A phenylalanine on a strand, with an arginine from a helix nearby, marks the binding site on this target, a DUF1840 domain-containing protein from Betaproteobacteria. The binder is a helical miniprotein of 72 residues.

Target: MALVIFRSKAAADITMFAENARRIFEILGRPESPRGVITSEQVPDALQQLNAAVEEEKTQLNTGPAGTKNNEPSEPLQARGITFSQRAFPLIEMLRAAQKKGADVTWGT

Starting binder: SEEEEAEAIAVLSILYDVIDALAEYFKAGEPEEGMRIAKKIFELTKGRFTPAARIFILNAIKALWDYFSKNN

In silico complex, binder last:
């Protein structure tokens, strides 16, 4: 299992397995690469793309379970139940911080 | 603080990685390999996280191991 480490001067490092990072790159329309950059100028579009994927997943998962309305469980699921939204959250927060501070996001170094 | 929030988000990314490793290898019938990988992930936190955050991560790894051991 290979790890990808995302870095930005705006945030603490974020790690994820390469298989999970591949999904991120697909959503961003970027080729999978052992190293790369989302420049500060590209960060707003990347953030919009990831947020759109998160919203699409929430719509698919939130089909209205019985009982209380759309409850969000507070406890983590087993790894088989970890959603894309959960996996992407740390990187989305890095991108938000990078957007706020005008920073790049890099990986593979 | 902003630094504490950034560290907490980074801790969360580590825990997702540990959950993935343990769940995959428990499912494969190789739980000890899952723990070996979790320990390697923990070693990568050295020098990158505060001692308090590293203690939290270590305790979380132990709790996740116990959880998967009881449910497999």
């Amino acid at each position: 299992m290979a790890l990808v480490i995302f870095r930005s001067k705006a945030a603490a490092d974020i790690t994820m397995f390469a298989e999970n990072a591949r999904r991120i790159f697909e959503i961003l329309g970027r080729p999978e690469s052992p190293r790369g950059v989302i420049t500060s100028e590209q960060v707003p579009d990347a953030l919009q793309q990831l947020n759109a994927a998160v919203e699409e997943e929430k719509t698919q998962l939130n089909t209205g379970p019985a009982g209380t309305k759309n409850n969000e469980p507070s406890e983590p699921l087993q790894a088989r139940g970890i959603t894309f939204s959960q996996r992407a959250f740390p990187l989305i927060e890095m991108l938000r911080a990078a957007q706020k501070k005008g920073a790049d996001v890099t990986w593979g170094t | 603080s902003e630094e504490e929030e950034a560290e907490a988000i980074a801790v969360l990314s580590i825990l997702y990685d540990v959950i993935d490793a343990l769940a995959e290898y428990f499912k494969a019938g190789e739980p000890e390999e899952g723990m070996r990988i979790a320990k390697k992930i923990f070693e990568l936190t050295k020098g990158r996280f505060t001692p308090a955050a590293r203690i939290f991560i270590l305790n979380a790894i132990k709790a996740l191991w116990d959880y998967f051991s009881k449910n497999n």

All structures and outcomes here are computed predictions, with no affinity measurements behind them. Each trial mutates the parent, the best design so far, and a mutation is carried forward only if it ranks better.

## Trial 1: Trp65

Q: What happens on mutating Trp65 to Phe in the binder's third helix?

A: The mutation is predicted to be tolerated, and the parent stays. Neither ring makes lasting contact with the target. Binder Tyr67 loses contact with target Gln78 at no apparent cost.

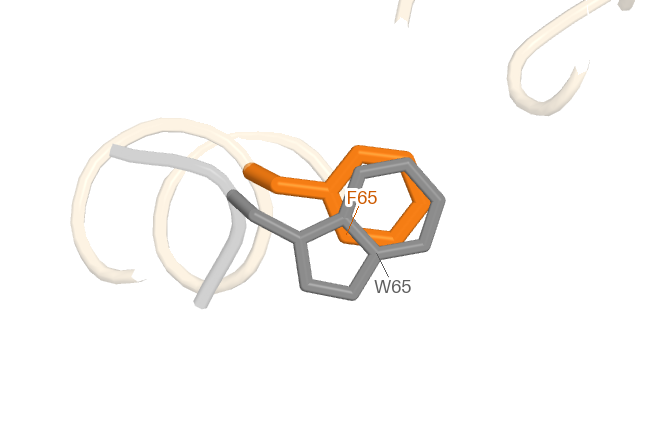
Trp65 to Phe, with the old side chain gray and the new orange; target residues, otherwise blue, are too distant to appear. Dashes in these pictures mark polar contacts in a single prediction; only those that persist from model to model count as bonds in the text.

## Trial 2: Arg48

Q: How does Arg48 to Lys, in a binder loop, fare?

A: It ranks about the same. Lysine keeps the salt bridge to target Asp13, which seems sufficient despite the nearby positive charge of target Arg7.

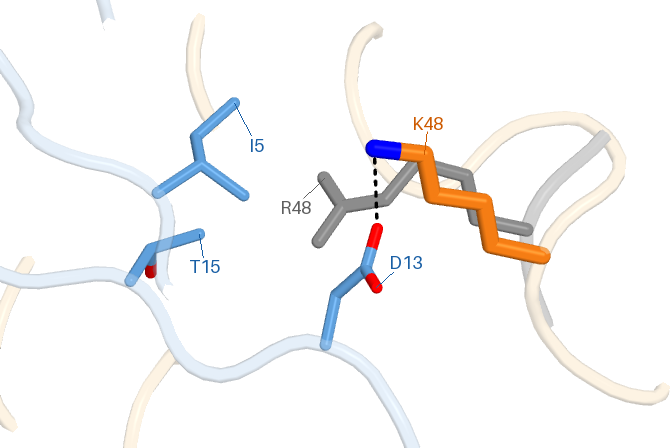
Arg48 to Lys, with target Ile5, Asp13 and Thr15.

## Trial 3: Tyr16

Q: What does Tyr16 to Val do in the binder's first helix?

A: Predicted binding is far weaker. The tyrosine lies against target Ile82, Gln86, Arg87 and Pro90 and hydrogen-bonds to the Gln86 backbone. The variant cannot be placed reliably, probably because valine offers neither that reach nor a hydroxyl.

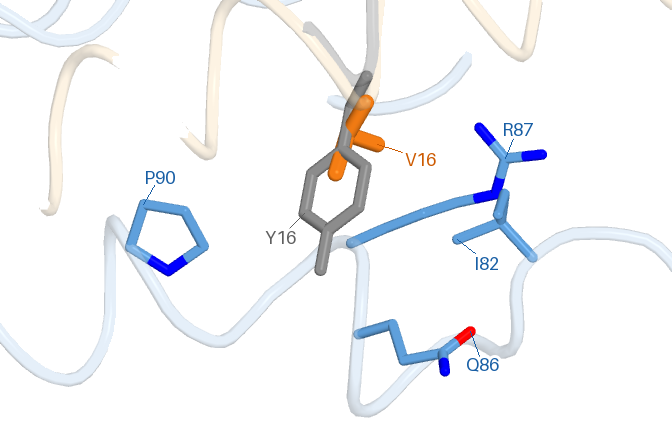
Tyr16 to Val, with target Ile82, Gln86, Arg87 and Pro90.

## Trial 4: Tyr25

Q: And Tyr25 to Val, farther along that helix?

A: It ranks worse. Tyrosine only grazes target Met1, and valine has no lasting partner. Binder Ala21 gains contact with target Met1 and Phe17, and binder Ile37 with Met1, while binder Tyr67 leaves target Gln78. These shifts do not clearly explain the decline.

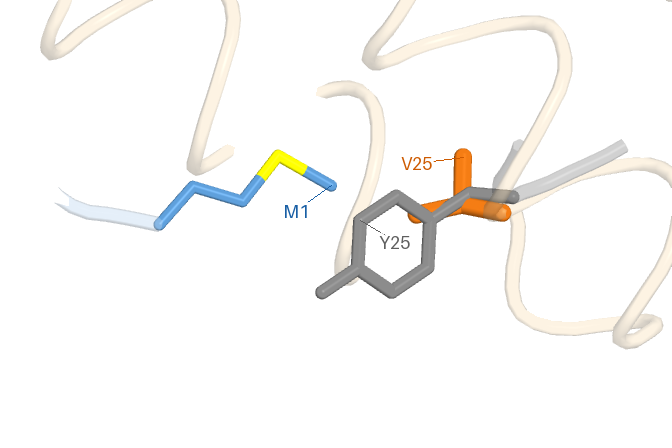
Tyr25 to Val, with target Met1.

## Trial 5: Ile9

Q: What follows from Ile9 to Glu in the binder's first helix?

A: The mutation is predicted to destabilize the complex greatly. Isoleucine rests on target Pro90 and Glu93, whereas the variant has no dependable placement. Glutamate would likely spoil nonpolar packing and repel Glu93.

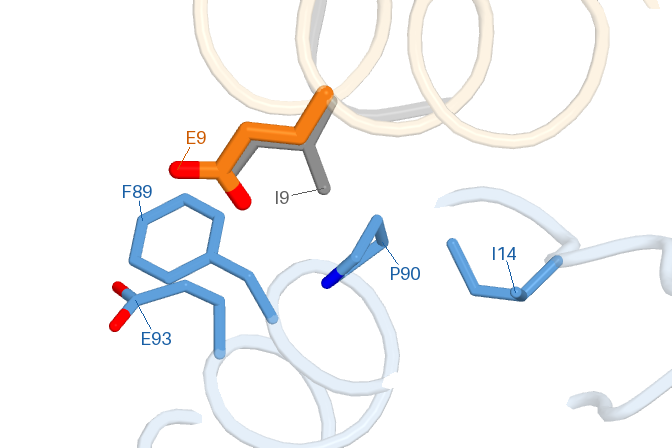
Ile9 to Glu, with target Ile14, Phe89, Pro90 and Glu93.

## Trial 6: Ser13

Q: How does Ser13 to Thr, midway along the same helix, compare?

A: It ranks far lower. Serine fits against target Ile14 and Pro90 and hydrogen-bonds to the backbone of target Thr15. With threonine the binding arrangement becomes uncertain, suggesting there is no room for even one extra methyl group.

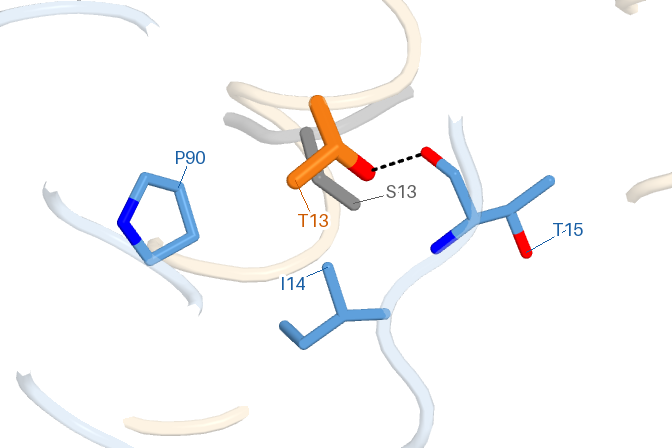
Ser13 to Thr, with target Ile14, Thr15 and Pro90.

## Trial 7: Ala10

Q: What is the effect of Ala10 to Phe, also in the first helix?

A: It is predicted to be severely damaging. Alanine just brushes target Ala12, Asp13 and Ile14, and phenylalanine yields no convincing complex. Those light contacts may mark a gap too narrow for a ring.

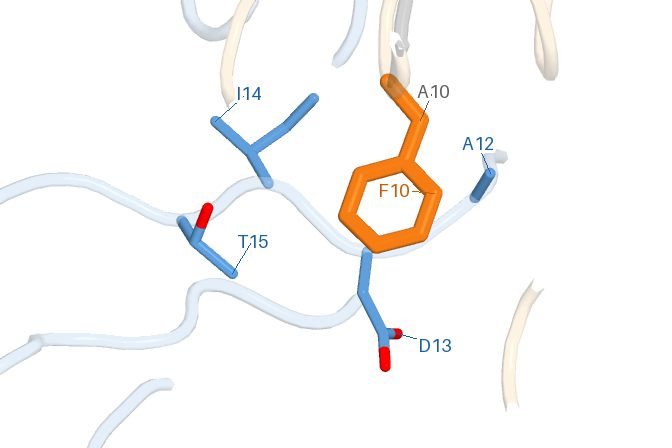
Ala10 to Phe, with target Ala12, Asp13, Ile14 and Thr15.

## Trial 8: Glu2

Q: What about Glu2 to Thr, at the binder's amino end?

A: Predicted binding is essentially unchanged. The salt bridge to target Lys101 disappears, as does binder Tyr67's contact with target Gln78. Competition from water may make this peripheral charge pair worth little.

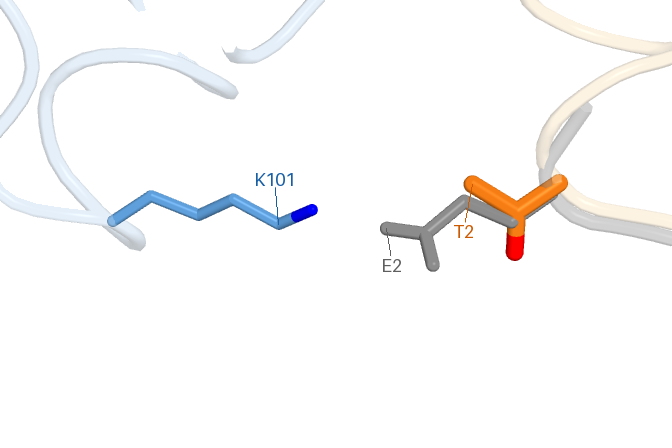
Glu2 to Thr, with target Lys101.

## Trial 9: Glu24

Q: Where does Glu24 to Leu, late in the binder's first helix, rank?

A: It ranks level with the parent. Leucine settles on target Met1, which glutamate only skims, and binder Asp17 gains contact with target Met16. The added packing brings no evident benefit.

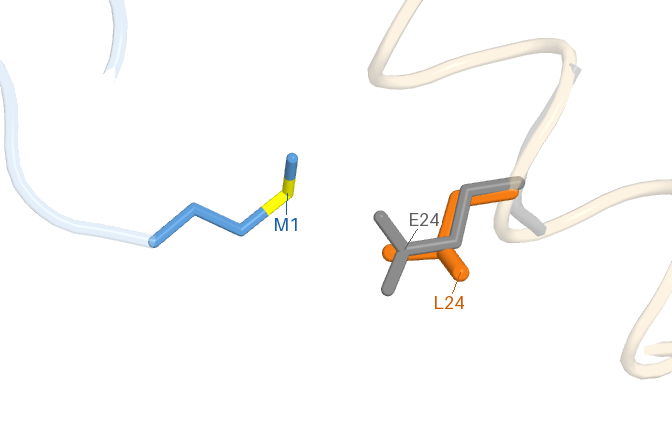
Glu24 to Leu, with target Met1.

## Trial 10: Asp20

Q: What comes of Asp20 to Asn in the binder's first helix?

A: Predicted binding is much weaker. Aspartate touches target Phe17, hydrogen-bonds to target Asn20 and forms a salt bridge with target Arg87. Asparagine is similar in size but neutral, so the lost charge probably explains why the variant has no reliable placement.

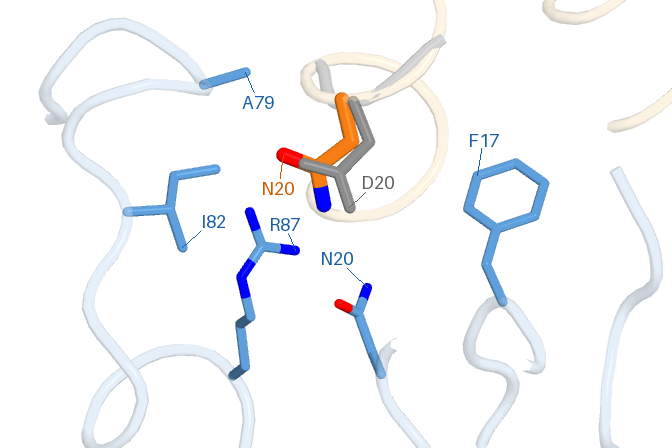
Asp20 to Asn, overlaid on the parent's pose, with target Phe17, Asn20 and Arg87.

## Trial 11: Ile14

Q: How does the binder's first helix respond to Ile14 to His?

A: The design ranks far worse. Both side chains contact target Thr15. Binder Ala10 gains contact with target Ala12, binder Arg48 nears target Arg7, and binder Glu2 loses its salt bridge. None of this clearly explains the drop, though partly burying a polar ring may be costly.

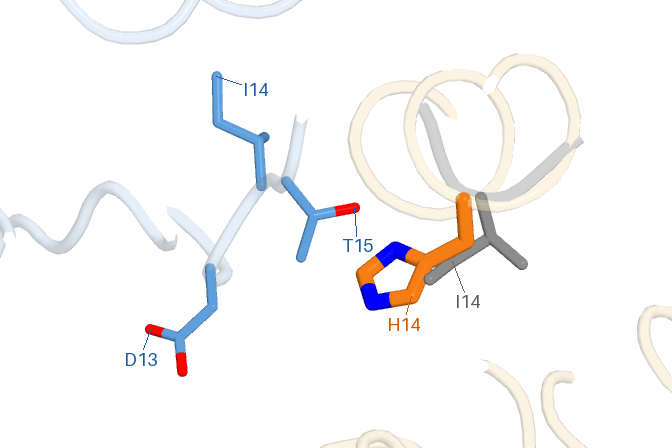
Binder Ile14 to His, with target Asp13, Ile14 and Thr15.

## Trial 12: Arg48

Q: Back in the binder loop, what does Arg48 to Tyr do?

A: It is predicted to be highly damaging. Tyrosine lies against target Asp13 and hydrogen-bonds to it and to target Arg7, but the salt bridge is gone. Since lysine is tolerated, positive charge appears to be what matters.

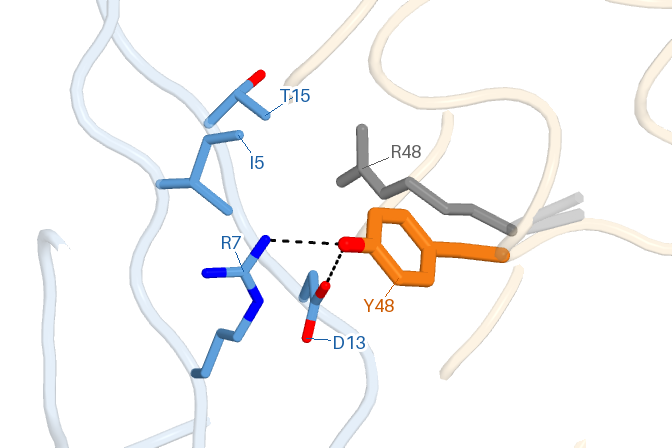
Arg48 to Tyr, with target Ile5, Arg7, Asp13 and Thr15.

## Trial 13: Ile14

Q: What results from mutating binder Ile14 to Pro?

A: The variant ranks much lower. Isoleucine's packing against target Thr15 gives way to an uncertain arrangement. Proline lacks a backbone amide hydrogen and probably disturbs the first helix; together with histidine, it suggests a need for a nonpolar, helix-compatible residue.

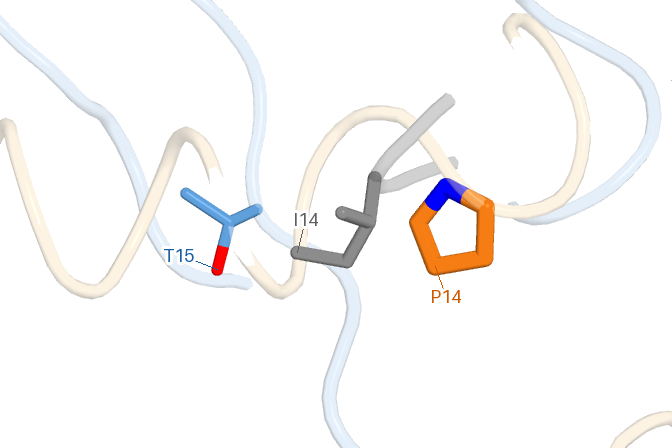
Binder Ile14 to Pro, with target Thr15.

## Trial 14: Ala6

Q: How does Ala6 to Ser, early in the binder's first helix, fare?

A: Predicted binding is stronger, and this variant becomes the parent. Alanine scarcely reaches target Ala12, whereas serine hydrogen-bonds to its backbone, plausibly anchoring the helix to that target loop. Binder Ile9 and Ala10 gain packing on target Phe89 and Ala12, respectively. Meanwhile, binder Arg48 nears target Arg7, and binder Tyr67 leaves target Gln78.

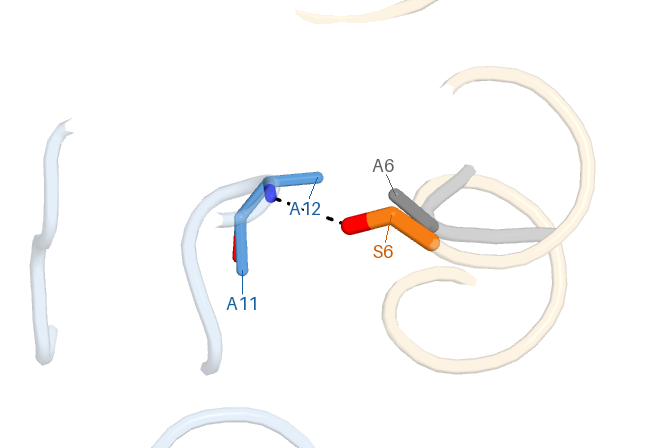
Ala6 to Ser, with target Ala11 and Ala12.

## Trial 15: Asp17

Q: What happens with Asp17 to Val in the same helix?

A: It is predicted to be advantageous and joins Ser6 in the parent. Aspartate hydrogen-bonds to target Thr15 and touches target Met16 and Phe17; valine packs against all three. A nonpolar side chain likely suits this strand better than a partly buried charge. Binder Tyr25 and Arg48 also gain packing on target Met1 and Arg7, respectively, while binder Asp20 loses its hydrogen bond to target Asn20.

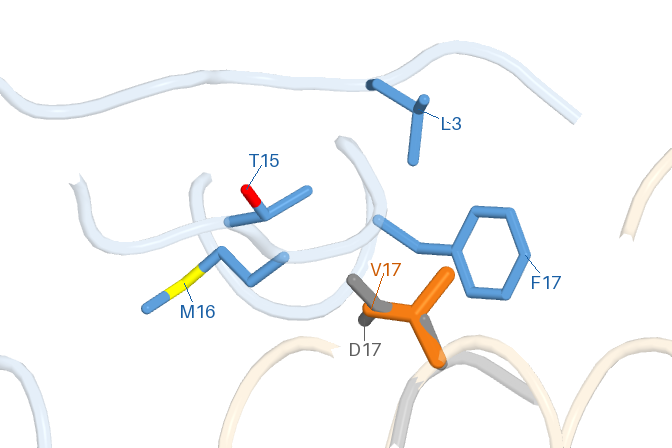
Asp17 to Val, with target Leu3, Thr15, Met16 and Phe17.

## Trial 16: Asp20

Q: One helical turn along, what does Asp20 to Trp do?

A: It is predicted to destabilize the complex. Tryptophan retains contact with target Phe17 but cannot form the salt bridge to target Arg87. As with asparagine, the missing negative charge is the likely cause.

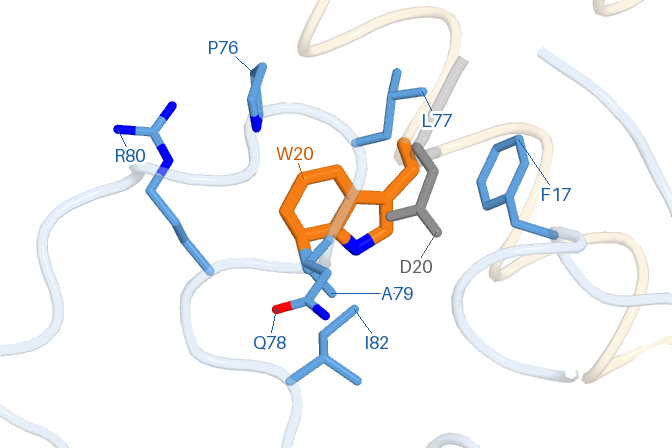
Asp20 to Trp, with target residues including Phe17, Gln78 and Ile82.

## Trial 17: Ile37

Q: How does Ile37 to Val, in the binder's second helix, compare?

A: Its rank is about the same, so the parent stays. A glancing contact with target Met1 disappears, and binder Val17 gains one with target Leu3. The removed carbon seems to contribute little.

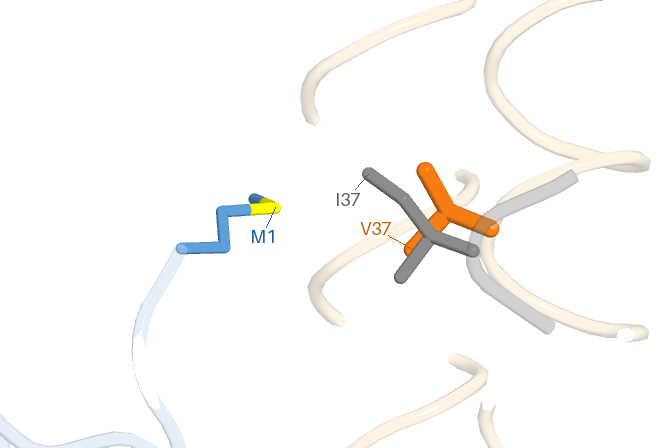
Ile37 to Val, with target Met1.

## Trial 18: Glu2

Q: What follows from Glu2 to Leu at the start of the binder's first helix?

A: It is predicted to be tolerated but is not carried forward. Glutamate pairs with target Lys100 and Lys101 in this parent, while leucine finds no lasting partner. As with threonine, salt bridges here appear dispensable.

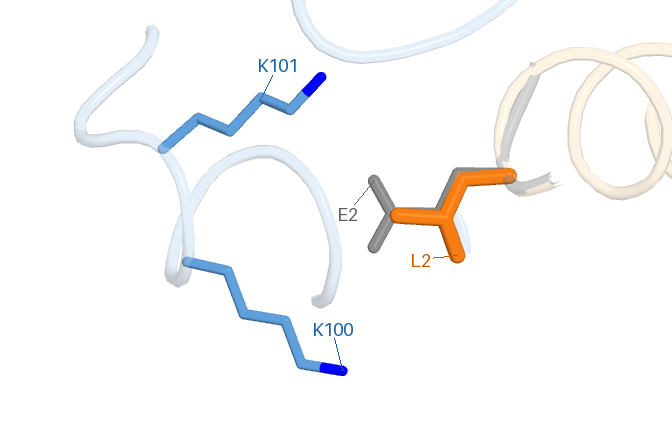
Glu2 to Leu, with target Lys100 and Lys101.

## What the target wants

The best design combines Ala6 to Ser with Asp17 to Val. It ranks far higher than the start, and its interface is predicted with confidence.

Final binder: SEEEESEAIAVLSILYVVIDALAEYFKAGEPEEGMRIAKKIFELTKGRFTPAARIFILNAIKALWDYFSKNN

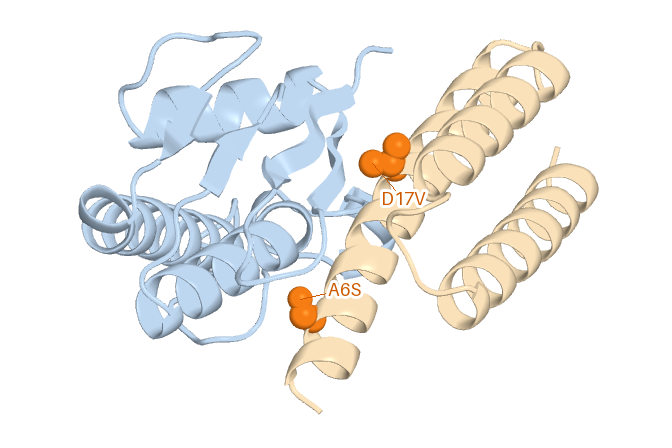
The final complex, with the target pale blue, the binder pale orange and the mutated side chains, Ser6 and Val17, as orange spheres.

The predictions favor an interface carried by the binder's first helix. It presents nonpolar Ile9 and aromatic Tyr16 around target Pro90, with nonpolar Ile14 and Val17 against the target strand from Thr15 to Phe17. Binder positions 6 and 13 suit serines that hydrogen-bond to the target backbone, and position 10 suits a small side chain. Two charges are favored: negative at binder position 20 for target Arg87, and positive at binder position 48 for target Asp13.

The predictions argue against removing those charges, enlarging binder positions 10 or 13, making position 9 acidic, putting histidine or proline at 14, or shrinking Tyr16 or Tyr25 to valine. The substitutions tried at binder positions 2, 24, 37 and 65 make little difference.